Q: The target is an Hpt domain protein from Treponema: MPRSILNTVSGLDMLSGDTELYETLVDSFFAENVNDKAHFASLAENATQDKGFVSFVHKTKGSAGQIGCEALYDAALALESVLRGKEAGNEAALTRVFFKIYDETFSALRQYRKRI

The starting binder is a nanobody, numbered sequentially along its chain: ELQLVESGGGLVQAGGSLTVSCAASGFTISDVLMGWSRQAPGKERELVAAISSNGLKIYADTVKGRFTISRDNAKNTLYLQMNSLKPEDTAMYYCAAYAPDPDDDDKRVRLYWGQGTQVTVSG

Here is the predicted structure of the unmutated complex.
Amino acid sequence: MPRSILNTVSGLDMLSGDTELYETLVDSFFAENVNDKAHFASLAENATQDKGFVSFVHKTKGSAGQIGCEALYDAALALESVLRGKEAGNEAALTRVFFKIYDETFSALRQYRKRI
Amino acid sequence: ELQLVESGGGLVQAGGSLTVSCAASGFTISDVLMGWSRQAPGKERELVAAISSNGLKIYADTVKGRFTISRDNAKNTLYLQMNSLKPEDTAMYYCAAYAPDPDDDDKRVRLYWGQGTQVTVSG
């Protein structure tokens, strides 16, 4: 089954359906990630040469998992696995996919927040 | 194997304090959203407190100012310190995590619950 860009039902489950608390987690993700994402996106495929990139990918995976950003979680997991040497793969291609899904995810999160 | 084991529940008089603990294994608690929920007899389970992967702490209005969530990353353990306890705080308290199961091939993040620890406030 295709993985969603945003599954708010999954993200709300522990929070007992409390949308204000969910929105707090979403806002925390925006605030925490904006500067690092801008930095690594400016490096594009050369981001893999920066020591901090794997840490950024790991943190993004955690945040995506807790708010139901399923496609971003999967892209981050795949990229991190290759960057840490646990899976074979094309780092540059996985980095391009990661940033594409990241941008789609943040667009979806902005639309969710705007609707409220 | 992913496990969440609560402990520290018990009987306490109104106005008293109690700390409950949740020992986690199979994942790193600082990587995931964790929290405490409670369920009183005849009521639905409700969120009490949560702590996000980046350390943001969230509390239900009914416990703000009285309860404190925290974690000890070295012990991989989540805590809930409960002060100024009231009879209406009586419930089974459950630890929860959005975590990947290390034994699961798909590595999907799922919501896991512990067995619960009973807190009873008399008075």
């Amino acid at each position: 089954m295709p993985r969603s860009i945003l599954n708010t039902v999954s993200g709300l489950d522990m929070l007992s359906g409390d949308t204000e608390l969910y929105e707090t987690l979403v806002d925390s993700f925006f605030a925490e990630n904006v500067n690092d994402k801008a930095h690594f996106a400016s490096l594009a495929e050369n981001a893999t040469q920066d020591k901090g990139f794997v840490s950024f990918v790991h943190k993004t995976k955690g945040s995506a998992g807790q708010i139901g950003c399923e496609a971003l979680y999967d892209a981050a997991l795949a990229l991190e696995s290759v960057l840490r040497g646990k899976e074979a793969g094309n780092e540059a291609a996985l980095t391009r996919v990661f940033f594409k899904i990241y941008d789609e995810t943040f667009s979806a999160l902005r639309q969710y927040r705007k609707r409220i | 194997e992913l496990q969440l084991v609560e402990s520290g529940g018990g009987l306490v008089q109104a106005g008293g304090s109690l700390t409950v603990s949740c020992a986690a294994s199979g994942f790193t608690i600082s990587d995931v959203l964790m929290g405490w929920s409670r369920q009183a007899p005849g009521k639905e389970r409700e969120l009490v407190a949560a702590i996000s992967s980046n350390g943001l702490k969230i509390y239900a209005d009914t416990v703000k100012g009285r309860f404190t969530i925290s974690r000890d990353n070295a012990k991989n353990t989540l805590y809930l310190q409960m002060n100024s306890l009231k009879p209406e705080d009586t419930a089974m308290y459950y630890c929860a995590a959005y975590a990947p199961d290390p034994d699961d091939d798909d590595k999907r993040v799922r919501l896991y619950w512990g067995q619960g620890t009973q807190v009873t406030v008399s008075g």

Where is the site?

A: It is a largely helical surface, including target L21, L25, Q66 and Y73, with loop residues M14 and L15. All structures and outcomes here are computed, and none is measured.

Q: Binder L56 in CDR2 grazes target T24, L25 and S28. Predict the consequence of L to W at position 56 for target engagement.

A: Probably much weaker engagement. No reliable pose emerges; tryptophan may be too bulky here.

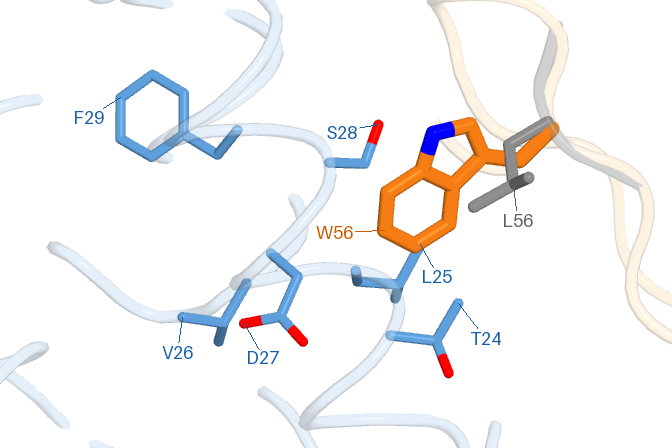
L to W at position 56, overlaid on the reference pose, with the old side chain gray, the new orange, and target residues including T24, L25 and S28 blue. Dashes in these pictures mark polar contacts in a single prediction; some don't hold up in repeat predictions, and the text doesn't count them.

Q: Binder S53 hydrogen-bonds to target Q66, and binder P100 brushes target Y73. Evaluate S to G at position 53 with P to L at position 100: better, worse or equivalent?

A: A far worse predicted binder, with no dependable placement. Either mutation could loosen its loop.

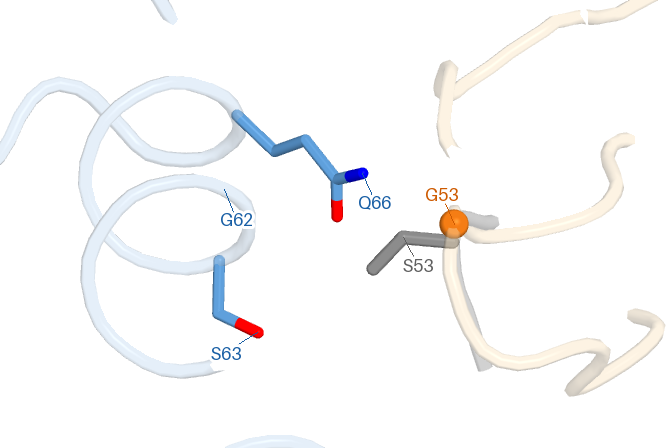
S to G at position 53, near target G62, S63 and Q66.

Q: Binder I58 rests against target L21 and L25. Assume I to L at position 58 is introduced with S to M at position 53. Is binding predicted to drop?

A: No, it's predicted to rise, and this becomes the reference, the design that later mutations build on. Binder L58 adds target T24, while M53 meets target K59 and G62 and keeps the backbone bond to Q66. Added packing may help, though neither mutation can be credited alone.

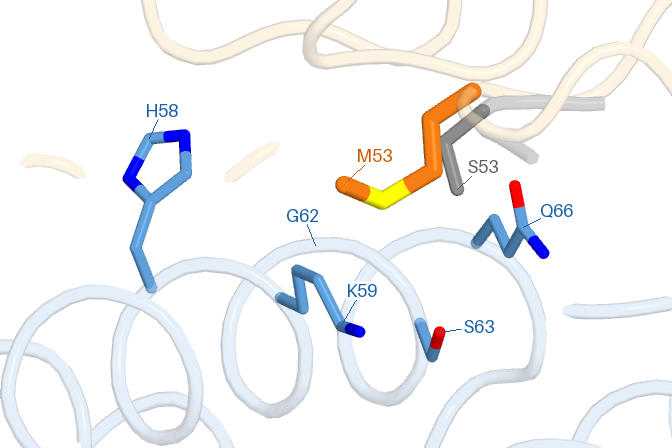
S to M at position 53, near target K59, G62 and Q66.

Q: Binder S52 skims target L25 and Q66; binder L111 lies against target D13 and M14. What follows from S to Y at position 52 with L to H at position 111?

A: Probably much weaker engagement. The pose is uncertain, and this trial cannot separate the two effects.

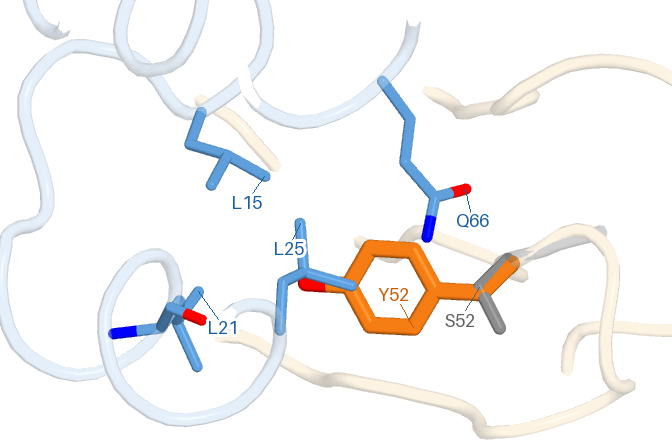
S to Y at position 52, overlaid on the reference pose near target L25 and Q66.

Q: Evaluate L to T at position 111, replacing that leucine beside target D13 and M14.

A: A far worse binder, by prediction. Threonine hydrogen-bonds to target D13, but binder M53 loses its bond to target Q66, and binder L58 leaves target L21. A polar bond apparently cannot replace leucine's packing.

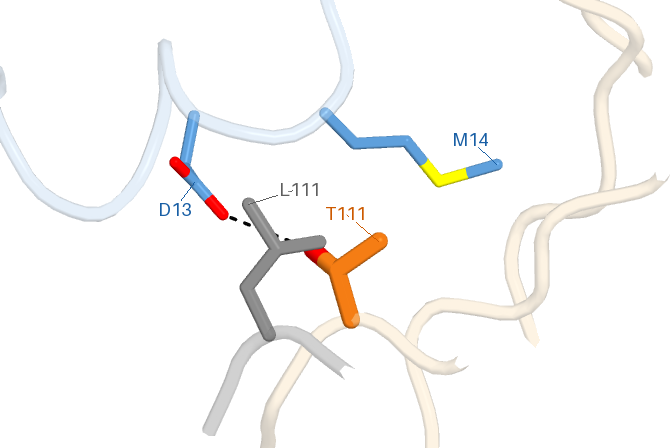
L to T at position 111, near target D13 and M14.

Q: Assume L to H at position 111 is introduced alone. Is binding predicted to drop?

A: Yes, sharply. Histidine still touches target D13 and M14, but the binder's backbone bonds to target S16 and Q66 disappear. Both replacements suggest that nonpolar leucine seats the wider interface better.

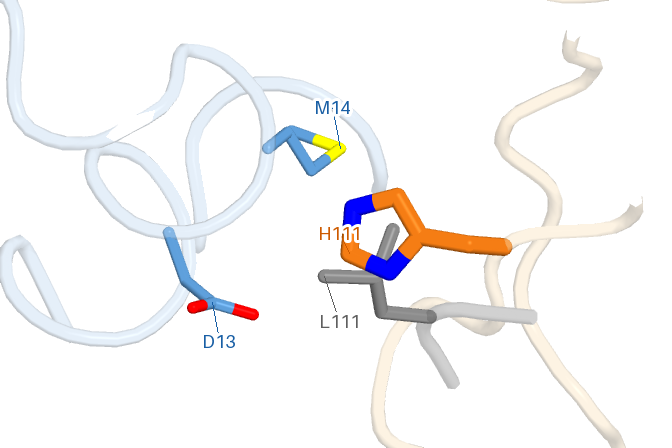
L to H at position 111, near target D13 and M14.

Q: Binder R108 in CDR3 lies against target R3, although both are positive. Predict the consequence of R to W at position 108.

A: Probably much weaker engagement, with no credible pose. Removing the apparent repulsion does not seem to be enough.

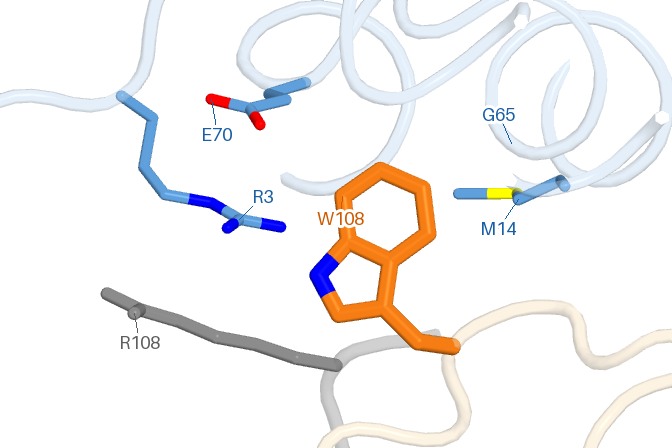
R to W at position 108, near target R3, M14 and E70.

Q: Binder D31 in CDR1 hydrogen-bonds to target H58. Is D to K at position 31 better, worse or equivalent?

A: Far worse in the prediction, and the placement is unclear. Lysine is longer, positive and unable to accept a hydrogen bond, so it may suit that histidine poorly.

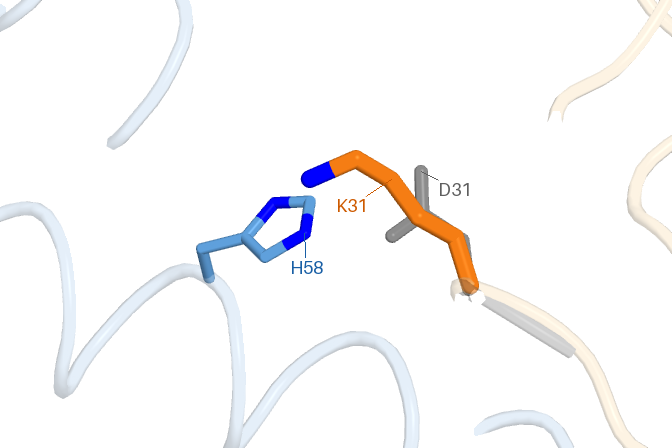
D to K at position 31, overlaid on the reference pose near target H58.

Q: Assume R to Y at position 108, again beside target R3. Is binding predicted to drop?

A: Yes, steeply, and no pose is trustworthy. With both aromatics faring badly, arginine's flexibility or charge may matter.

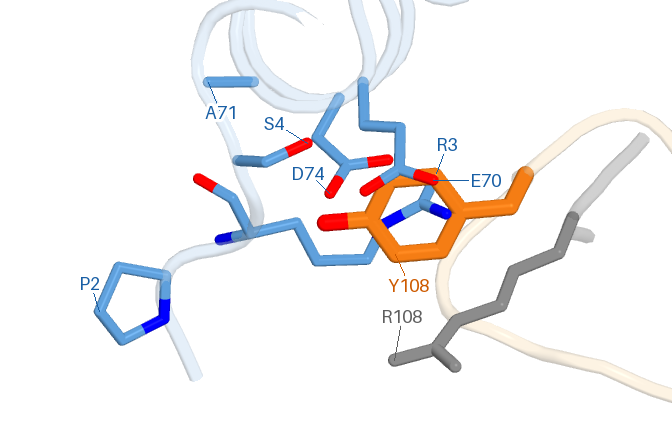
R to Y at position 108, overlaid on the reference pose near target R3, E70 and D74.

Q: Binder L58 contacts target L21, T24 and L25, while binder P100 grazes target Y73. Predict the effect of L to H at position 58 with P to L at position 100.

A: Probably much weaker engagement. The complex is poorly defined, and either mutation could be responsible.

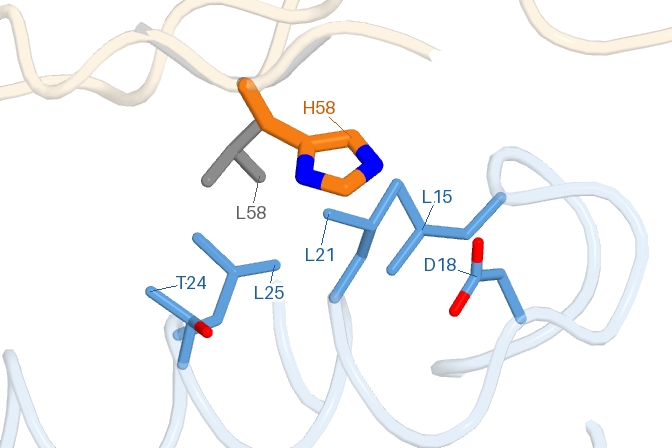
L to H at position 58, overlaid on the reference pose near target L21, T24 and L25.

Q: Evaluate L to N at position 58, on that same patch.

A: A far worse predicted binder, lacking a settled pose. A polar amide probably matches the target's leucines poorly.

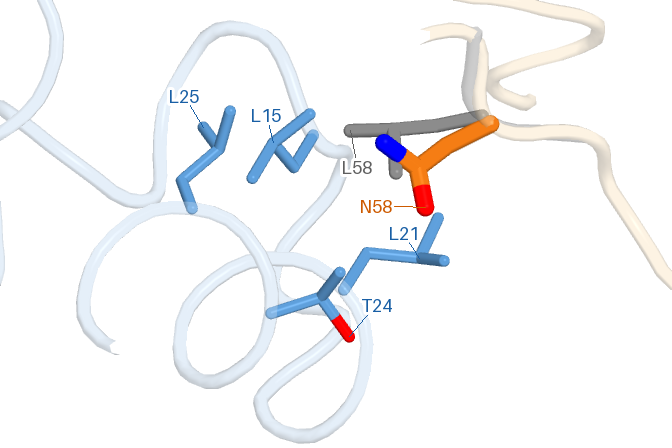
L to N at position 58, overlaid on the reference pose near target L21, T24 and L25.

Q: Binder V109 sits against target G65 and Y73. With V to S at position 109, is binding predicted to drop?

A: Yes, it is. Serine only brushes target G65; binder L33 also leaves target L25, and binder L47 loses its bond to target S16. Valine's nonpolar branches likely fill this spot better.

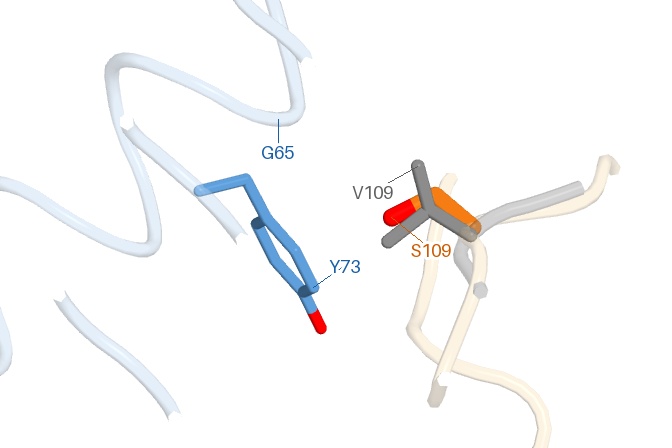
V to S at position 109, near target G65 and Y73.

Q: Binder K107 touches target L77 and makes a backbone hydrogen bond with Y73. Predict the consequence of K to I at position 107.

A: Probably much weaker engagement. Isoleucine retains target L77 and binder M53 gains target S63, but the bonds to target Y73 and S16 vanish, as does packing against R3. The branched side chain may shift CDR3.

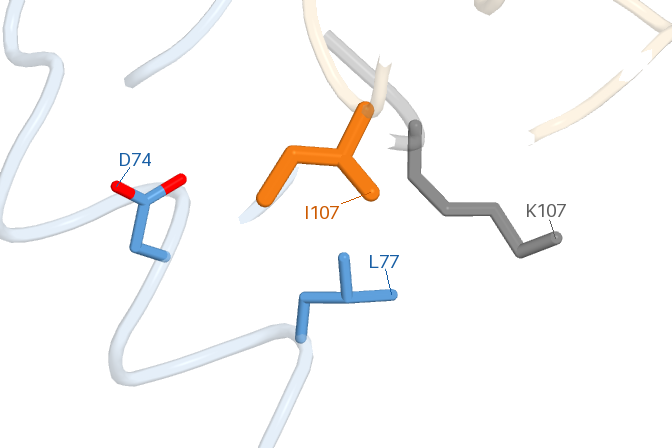
K to I at position 107, near target D74 and L77.

Q: Binder Y98 hydrogen-bonds to target S10 and leans on S10 and Q66. Evaluate Y to D at position 98.

A: A better predicted binder, and the new reference. Binder D98 and L47 both pick up target M14, while binder M53 leaves target K59. A smaller residue may let M14 settle closer; the contacts show no clear role for the charge.

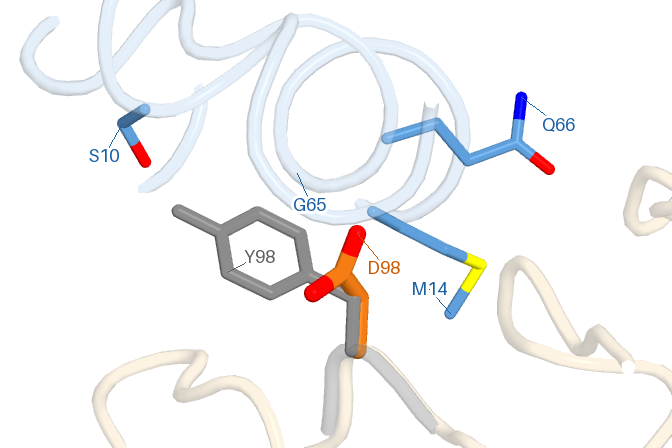
Y to D at position 98, near target S10, M14 and Q66.

Q: Binder M53 now touches target G62 and Q66, with a backbone bond to the latter. Assume M to T at position 53. Is binding predicted to drop?

A: No, it's predicted to rise, making this the reference. Threonine keeps that bond and the G62 contact. Binder A96 gains target M14, though binder K107 loses its bond to target Y73. A compact side chain may seat better here.

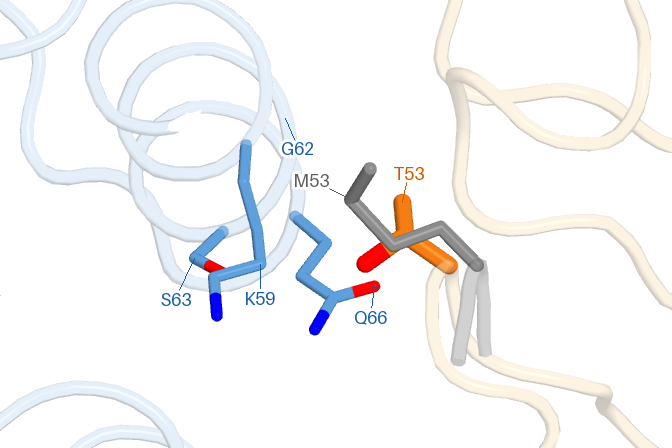
M to T at position 53, near target G62 and Q66.

Q: Binder N54 hydrogen-bonds to target S28 and E32 and rests against E32. What follows from N to P at position 54?

A: Probably much weaker engagement. Proline still touches target E32 but forms neither bond, and binder A96 leaves target M14. Losing the amide and constraining the backbone may both hurt.

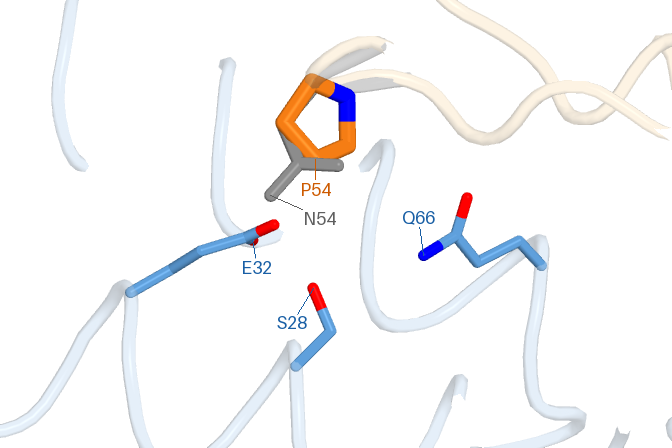
N to P at position 54, near target S28 and E32.

Q: Which design comes out best?

A: The one carrying T53, L58 and D98, predicted to bind far better than the start, with a confidently modelled interface: ELQLVESGGGLVQAGGSLTVSCAASGFTISDVLMGWSRQAPGKERELVAAISTNGLKLYADTVKGRFTISRDNAKNTLYLQMNSLKPEDTAMYYCAADAPDPDDDDKRVRLYWGQGTQVTVSG

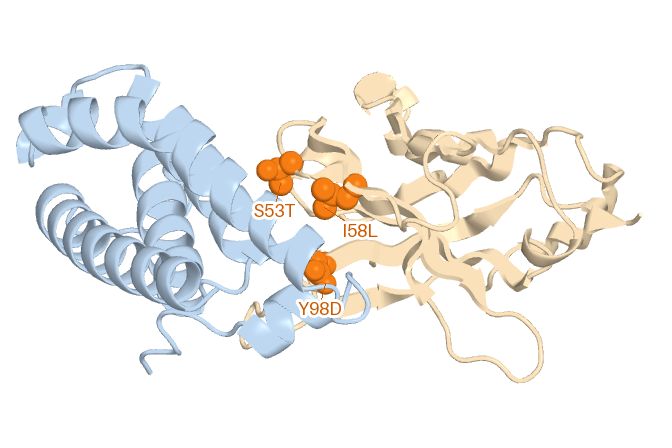
The final complex, with the target pale blue, the binder pale orange and side chains differing from the start as orange spheres.

Q: What does this target want from a binder?

A: The predictions favor aliphatic packing: binder L58 on target L21, T24 and L25, binder V109 on target Y73, and binder L33, A96 and L111 around target M14. They also favor polar partners, with binder D31 bonding to target H58 and binder N54 to target S28 and E32. In the binder, threonine is preferred over methionine at 53, aspartate over tyrosine at 98, and long, basic side chains at 107 and 108.

They argue against polar replacements at binder positions 58, 109 and 111, aromatics at 108, tryptophan at 56, lysine at 31, isoleucine at 107 and proline at 54.